# Designing a small binder for the PGDYG protein from Burkholderiales

PGDYG target: MSDELSMPDLARNPDACRVMKRPVPVAVRFADSDGTCETLEGPVRFRAGDAIVTGTLNEQWPVARDRFDETYERVTEGIYRKRPVVAYALRLKSPVSVRVGAQRDVLEGQPGDWLIQYDEGEYGVVDPEVFARVYKRADEPGEPDAAAK

Starting binder: MIRELKWYRKNGILYIKVVDDKDREKELKFNLEDLRRYREEGDYEALLYRIYRKFKKDGFNILPYLFQ

A model of the two together, with the target as the first chain:
């Protein structure tokens, strides 16, 4: 039987560390007219002025313009990246089940996986290969909210 | 190494086909109803991770194509 956790607060766990996603530049165009994007999960409508982001699967998804302006920053013409958000990460030493909300939504992790808390009630579990590629410690040079400075 | 990845949707099923640098091919199906998540935000990254894990189980590493 694996360990069970219910809505763990990683900010108070002494074994957790502060992390952030590595900035990944993406191609963005702004829509000239209303339309529909074919995303991985289905068609999504957008309005003129919305940002159309292209991912590495050549998939596209729209972001409402005001939300885009709040959450992305420009790298160069036509290339943007999400503004960094600090999260807390804990490397699992044993099999774990994590309950993540009022209902029985459960995340499972294996030894070596990382449990990540993005916000109250928002969690993810990723394997060590994904963690190494996607995340870095928030105390690294150039991190905008480095608690360990 | 994956040199090509294509996807399409049909009848609530997401199909993803990959071709590696040795011309081996694999197509996997993902039932979008089974991929539904309890939480309203962050669901897209959970979908990408499940896709990554299913291909990894079959010996195809598509990590460079995911997680942005």
């Amino acid at each position: 039987m694996s360990d069970e956790l219910s809505m763990p607060d990683l900010a108070r766990n002494p074994d957790a560390c502060r992390v952030m996603k590595r900035p990944v530049p993406v191609a963005v165009r702004f829509a000239d007219s209303d339309g529909t994007c074919e995303t991985l999960e289905g068609p999504v409508r957008f309005r003129a002025g919305d940002a159309i982001v292209t991912g590495t699967l050549n998939e596209q998804w729209p972001v409402a313009r005001d939300r885009f302006d709040e959450t992305y920053e420009r790298v160069t013409e036509g290339i943007y990246r999400k503004r960094p958000v600090v999260a807390y990460a804990l490397r699992l030493k044993s099999p774990v089940s994590v309950r993540v909300g009022a209902q029985r939504d459960v995340l499972e992790g294996q030894p070596g996986d990382w449990l990540i808390q993005y916000d109250e009630g928002e969690y993810g579990v990723v394997d060590p290969e994904v963690f190494a590629r996607v995340y870095k410690r928030a105390d690294e040079p150039g991190e905008p909210d480095a608690a360990a400075k | 190494m994956i040199r090509e990845l294509k996807w399409y949707r049909k009848n609530g099923i997401l199909y993803i086909k990959v071709v590696d640098d040795k011309d081996r091919e694999k197509e996997l199906k993902f039932n979008l109803e089974d991929l539904r998540r309890y939480r309203e935000e962050g669901d897209y990254e959970a979908l990408l991770y499940r896709i990554y894990r299913k291909f990894k189980k079959d010996g195809f590493n598509i990590l460079p194509y995911l997680f942005q």

Every structure and binding outcome here is computed, and none has been measured.

## Leu63→Phe

In the starting design, the first baseline, binder loop residue Leu63 rests against the target's Glu129, Val130 and Arg133. Does Leu63→Phe affect binding?

It seems to: predicted binding weakens. No reliable bound arrangement emerges, so contacts cannot show why, though a rigid ring may fit this helix surface less well than leucine.

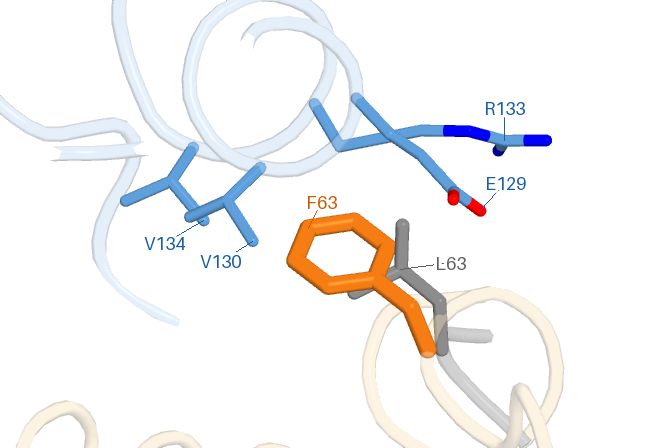
Leu63→Phe near target Glu129, Val130, Arg133 and Val134, with the old side chain gray, the new one orange and target residues blue. Here and below, any dashes link polar atoms that lie close in one sampled model; the text follows the consensus of the predictions, so the two can differ.

## Tyr49→Gln

Tyr49, in the binder's second helix, touches target Val126 and Val130 and hydrogen-bonds to the Asp127 backbone. Suppose Tyr49→Gln were present. Would the binder be poorer?

No, it is predicted to be better, and becomes the baseline. Gln49 keeps those contacts and adds a hydrogen bond to the target's Val125 backbone. Binder Glu45 gains bonds to target Tyr118 and Tyr135, although some polar links to Asp127 and Glu129 go. A slim amide, able to donate and accept hydrogen bonds, probably suits this exposed backbone.

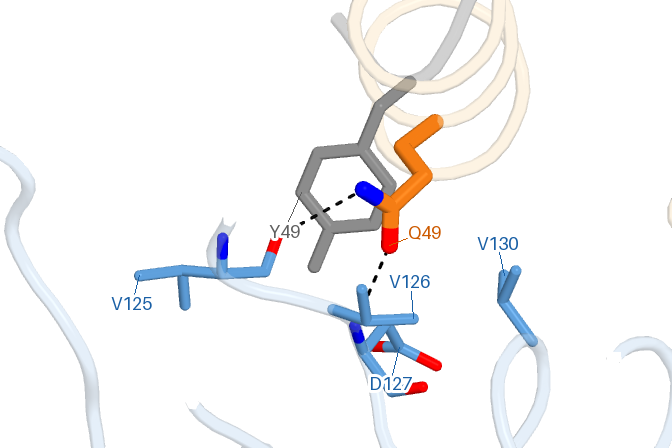
Tyr49→Gln beside target Val125, Val126, Asp127 and Val130.

## Trp7→His, Gln49→Arg and Arg53→Tyr

Trp7, on the binder's first strand, lies against target Glu38, Thr39, Leu40, Leu57 and Glu59 and bonds to the Leu57 backbone. Gln49 holds the Val125 and Asp127 backbone, while Arg53 only grazes Val126 and Asp127. What do Trp7→His, Gln49→Arg and Arg53→Tyr do to complex formation?

It is predicted to be strongly disfavoured, with no dependable placement of the binder. Losing tryptophan's broad surface is a plausible cause, but the three effects cannot be separated.

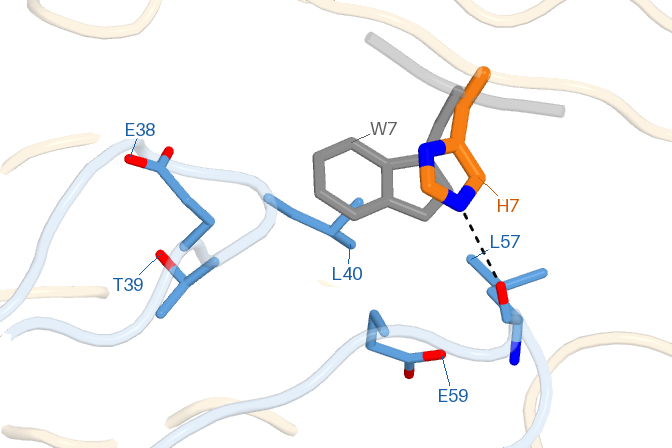
Trp7→His among target Glu38, Thr39, Leu40, Leu57 and Glu59.

## Tyr65→Phe

Binder loop residue Tyr65 hydrogen-bonds to target Thr56 through its backbone. Does Tyr65→Phe, which removes only a hydroxyl, affect binding?

Apparently so: modelled binding weakens. The backbone bond survives, binder Lys56 gains a salt bridge to target Asp127, and binder Trp7 leaves target Glu38. These shifts offer no clear explanation.

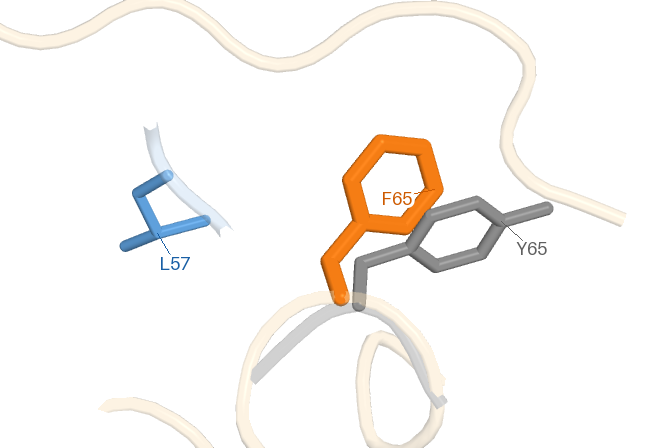
Tyr65→Phe near target Leu57.

## Leu47→Phe and Lys56→Glu

In the binder's second helix, Leu47 touches target Leu40 and Glu41, and Lys56 pairs with target Glu129. Would Leu47→Phe with Lys56→Glu make a poorer binder?

Yes, a much poorer one is predicted, and its position on the target is uncertain. Glu56 would bring negative charge to an acidic patch, and Phe47 might crowd the target loop. Either could be responsible.

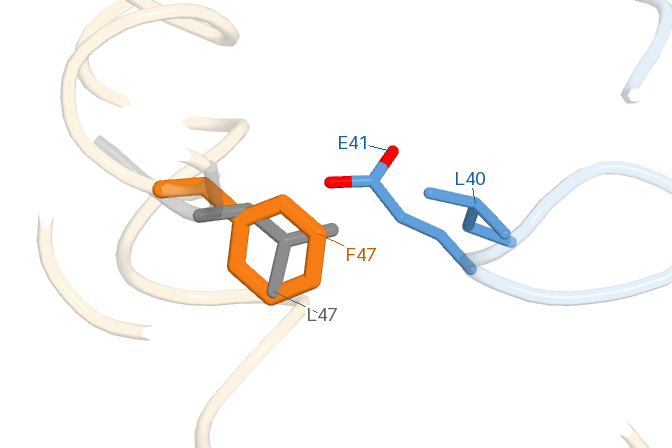
Leu47→Phe beside target Leu40 and Glu41, with the variant laid onto the earlier design's pose.

## Leu63→Phe with Gln49 in place

Binder Leu63 still touches target Glu129, Val130 and Arg133. How does Leu63→Phe affect complex formation on this baseline?

The complex is predicted to be strongly disfavoured. Phe63 reaches the same residues, so the contacts don't explain the loss. Both backgrounds suggest that leucine's shape fits better.

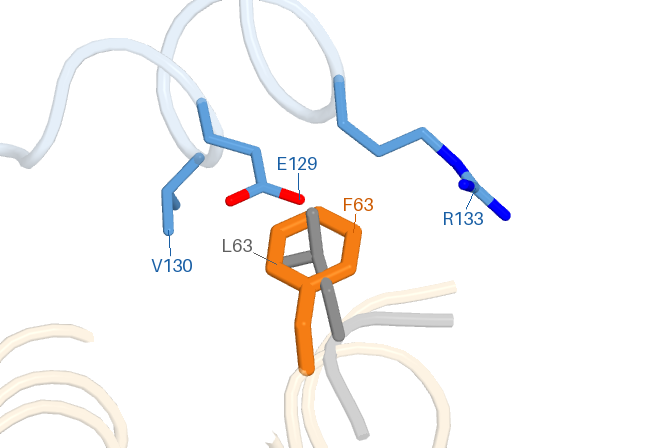
Leu63→Phe against target Glu129, Val130 and Arg133.

## Arg9→Gln, Gln49→Ile and Phe67→Val

Binder Arg9 forms a salt bridge with target Glu38 and touches Glu41 and Gly42. Binder Gln49 bonds to the Val125 and Asp127 backbone, and Phe67 covers target Val130 and Val134, its backbone bonding to Arg133. Do Arg9→Gln, Gln49→Ile and Phe67→Val affect binding?

They seem to: predicted binding falls sharply, and no convincing complex emerges. The design gives up a charge, an amide and a hydrophobic ring at once, and any of these may matter.

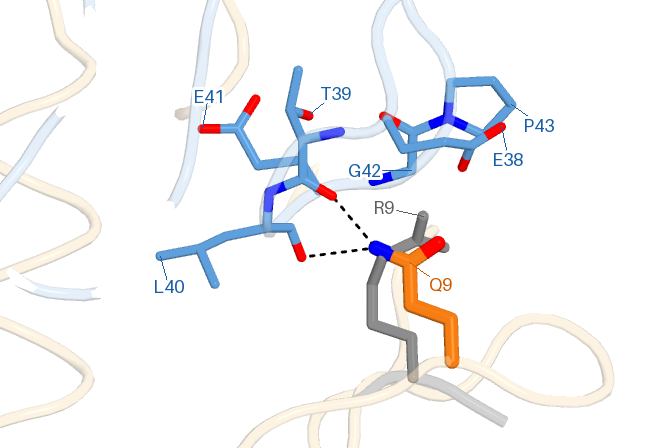
Arg9→Gln near target Glu38, Thr39, Leu40, Glu41, Gly42 and Pro43.

## Leu5→Trp, Leu14→Val and Phe67→Tyr

On the binder's strands, Leu5 touches target Leu57 and Leu14 touches target Leu40, while loop residue Phe67 covers Val130 and Val134. Suppose Leu5→Trp, Leu14→Val and Phe67→Tyr were present. Would the binder be poorer?

Yes, far poorer in the prediction. All three keep their partners, and Trp5 also reaches target Thr56, but the binder shifts. Its Trp7, Tyr44 and Glu45 lose contact with target Glu38, Leu40 and Tyr118, respectively. Resizing several packed side chains may disturb the overall fit.

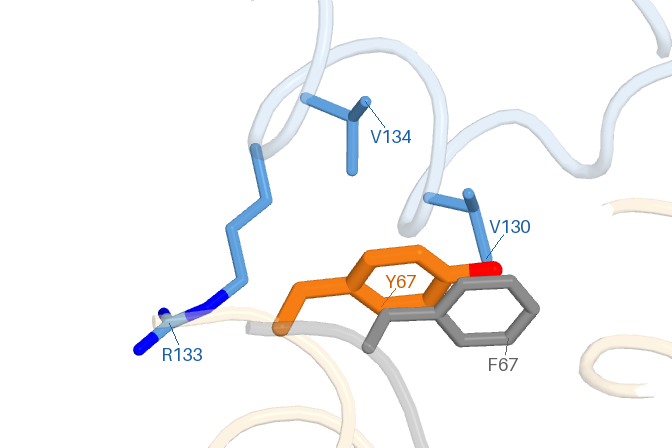
Phe67→Tyr beside target Val130, Arg133 and Val134.

## Leu5→Ile

Binder Leu5 rests on target Leu57. What does Leu5→Ile alone do to complex formation?

It is predicted to leave it essentially unaffected, and the baseline keeps leucine. Ile5 also touches Leu57, probably supplying an equivalent hydrophobic surface.

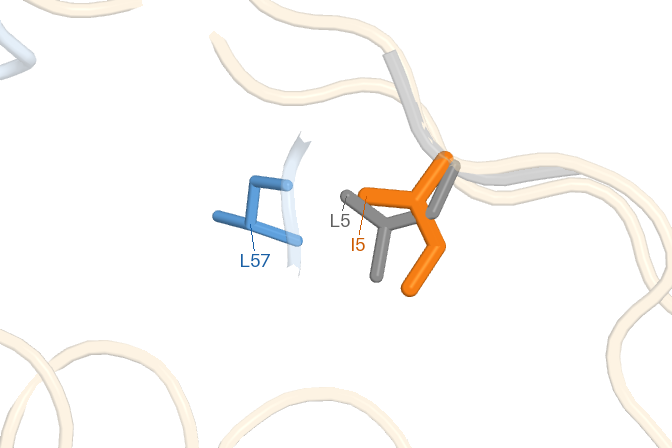
Leu5→Ile against target Leu57.

## Leu5→Tyr, Tyr38→Asp and Gln49→Met

Binder Leu5 touches target Leu57, Tyr38 in the first helix has no lasting target contact, and Gln49 bonds to the target's Val125 and Asp127 backbone. Do Leu5→Tyr, Tyr38→Asp and Gln49→Met affect binding?

They appear to: computed binding is much weaker. Tyr5 adds a bond to the Leu57 backbone and Asp38 stays clear of the target. Met49 retains only the Val130 contact, and binder Glu45 loses target Tyr118 and Tyr135. The missing amide is a likely contributor, though it is not tested alone.

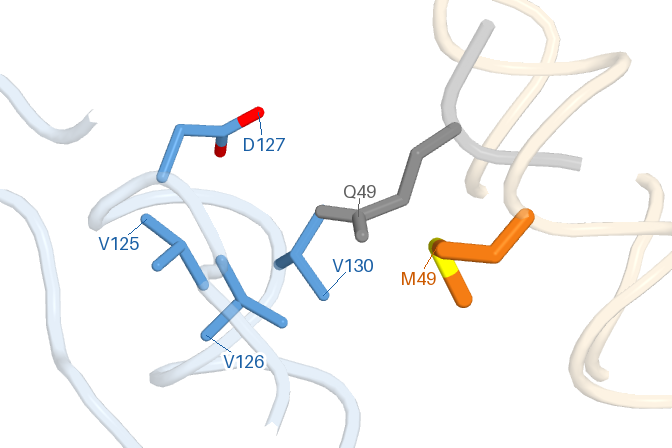
Gln49→Met near target Val125, Val126, Asp127 and Val130.

## Tyr38→Leu, Glu41→Lys and Pro64→Asp

The binder's Tyr38 and Glu41, both in its first helix, make no persistent target contact, and its loop residue Pro64 touches target Arg133. Would Tyr38→Leu, Glu41→Lys and Pro64→Asp make a poorer binder?

No, a better one is predicted, and all three enter the baseline. Lys41 forms a salt bridge with target Asp105 and Asp64 with Arg133, while Leu38 remains uninvolved. Binder Arg39 and Asp43 also pair with target Glu41 and Lys21, respectively, though Trp7 and Tyr44 lose some packing. Better charge matching probably helps, but no single mutation can be credited.

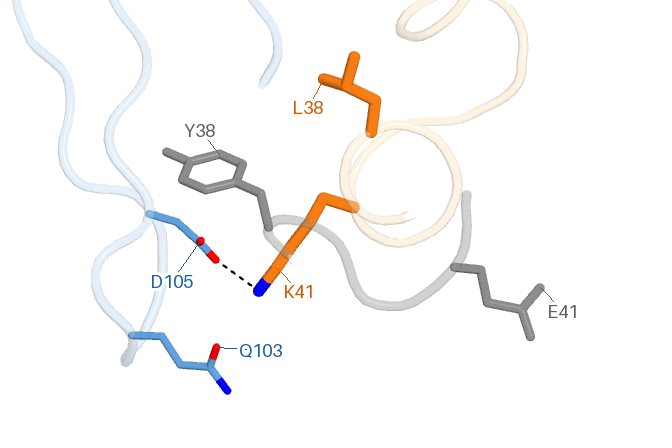
Glu41→Lys and Tyr38→Leu with target Gln103 and Asp105, the old binder laid onto the new pose.

## Leu35→Val

Leu35, in the binder's first helix, only brushes target Glu41. What is the effect of Leu35→Val on complex formation?

It is predicted to be strongly disfavoured. Val35 touches target Leu40 and Glu41, but binder Lys41 trades Asp105 for Glu122, and binder Asp43 loses target Lys21. Valine is shorter and less suited to helices, so it may alter how this helix sits.

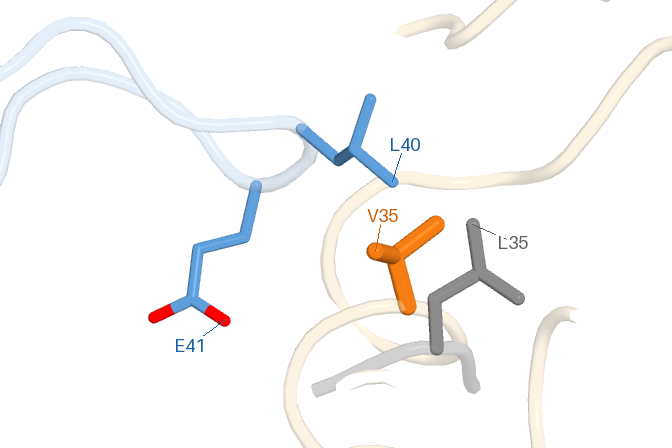
Leu35→Val beside target Leu40 and Glu41.

## Leu35→Val and Leu63→Phe

Binder Leu35 skims target Glu41, and Leu63 lies on target Glu129, Val130 and Arg133. Does combining Leu35→Val with Leu63→Phe affect binding?

It seems to: predicted binding weakens, though less than with Leu35→Val alone. Val35 touches Glu41 and Phe63 keeps leucine's partners, while binder Arg53 loses a salt bridge to target Asp113. The contacts leave the milder loss unexplained.

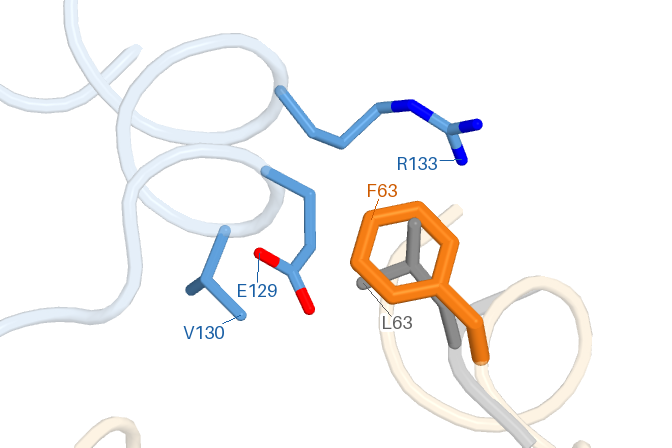
Leu63→Phe in the double mutant, beside target Glu129, Val130 and Arg133.

## Asp23→Asn

Asp23, on the binder's third strand, has no regular contact with the target. Would Asp23→Asn make the binder poorer?

No, it is predicted to be about as good, and the baseline stands. Asn23 also stays away from the target, which is probably why removing the charge matters little.

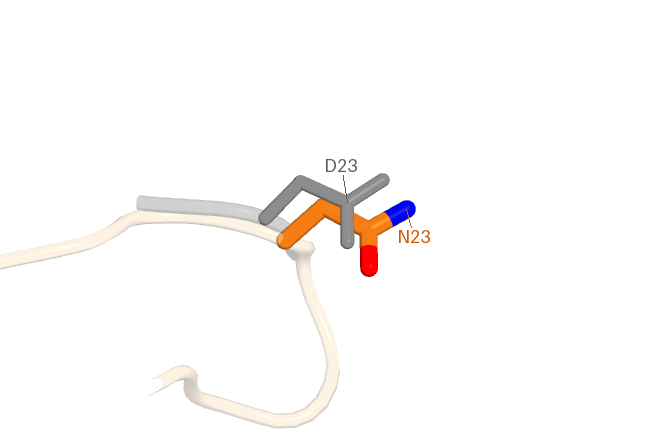
Asp23→Asn, with no target residue close enough to be drawn.

## Glu45→Gln and Asp58→Glu

In the binder's second helix, Glu45 forms a salt bridge with target Lys21 and both touches and hydrogen-bonds to Tyr135. Asp58 has no sustained target contact. What do Glu45→Gln and Asp58→Glu do to complex formation?

It is predicted to be favoured, and both join the baseline. Gln45 hydrogen-bonds to Lys21 and Tyr135, while Glu58 remains off the interface. Binder Leu47 gains contact with target Glu41, though Tyr44 lets go of Gly55 and Thr56. A neutral amide may be easier to bury, and glutamate may steady the helix, but their shares are unknown.

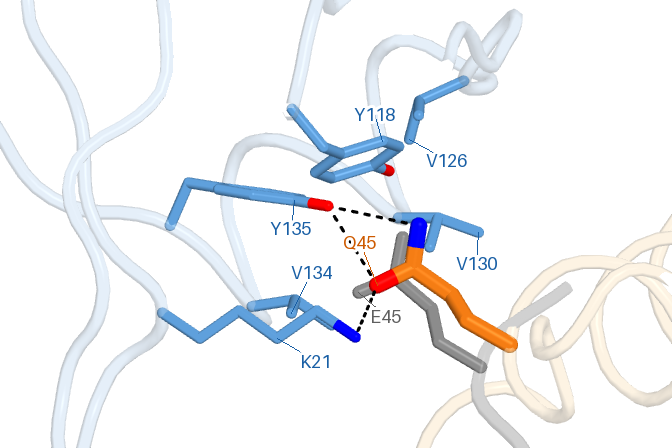
Glu45→Gln among target Lys21, Tyr118, Val126, Val130, Val134 and Tyr135.

## Arg53→Glu

Arg53, in the binder's second helix, now forms salt bridges with target Asp113 and Asp127. Does Arg53→Glu affect binding?

It seems to: modelled binding weakens, so arginine stays. Glu53 loses both bridges and sits near the like-charged Asp127, and binder Gln45 loses its bond to target Lys21. Replacing attraction with repulsion is the likely cause.

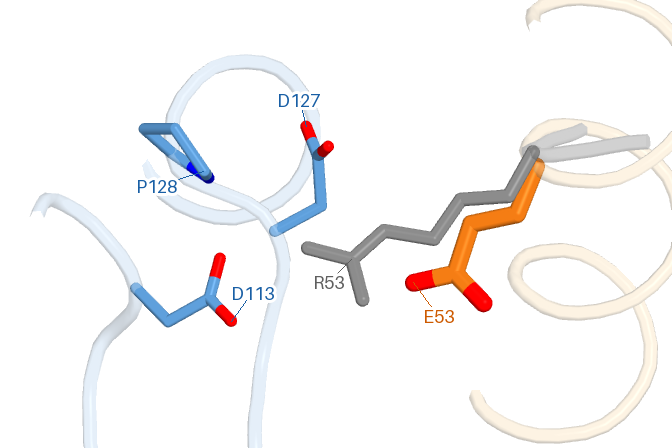
Arg53→Glu near target Asp113, Asp127 and Pro128.

## The final design and what the target favours

The best design carries Tyr38→Leu, Glu41→Lys, Glu45→Gln, Tyr49→Gln, Asp58→Glu and Pro64→Asp. It is predicted to bind far better than the start, with a confidently modelled interface.

Final binder: MIRELKWYRKNGILYIKVVDDKDREKELKFNLEDLRRLREKGDYQALLQRIYRKFKKEGFNILDYLFQ

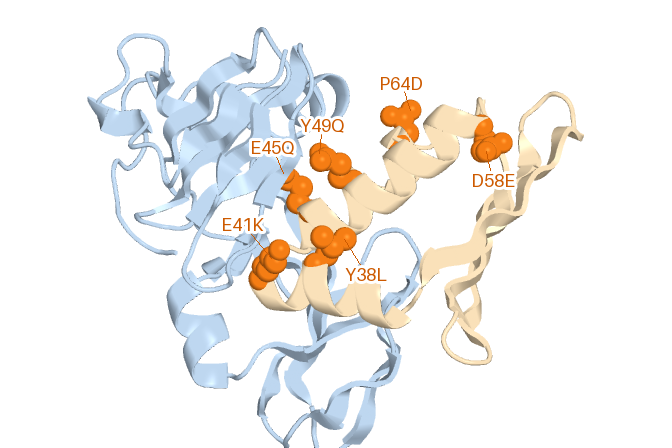
The final complex, with the target pale blue, the binder pale orange and side chains that differ from the start as orange spheres.

The predictions favour hydrophobic cover on two target patches. Binder Leu5, Trp7, Leu14, Tyr65 and Leu66 meet the region around Leu40 and Leu57, with isoleucine tolerated at position 5. Binder Leu63 and Phe67 cover the helix bearing Val130. Between the patches, Gln49 bonds to the target's Val125 and Asp127 backbone, and Gln45 to Lys21 and Tyr135.

They also favour matched charges: binder Arg9 opposite target Glu38, Arg39 opposite Glu41, Lys41 opposite Asp105, Arg53 and Lys56 by Asp127, and Asp64 opposite Arg133. Of these, only Arg53 is tested alone.

The predictions argue against acidic side chains facing target Asp127, phenylalanine at binder position 63 or 65, and valine at 35, even where the mutated residue keeps its contacts.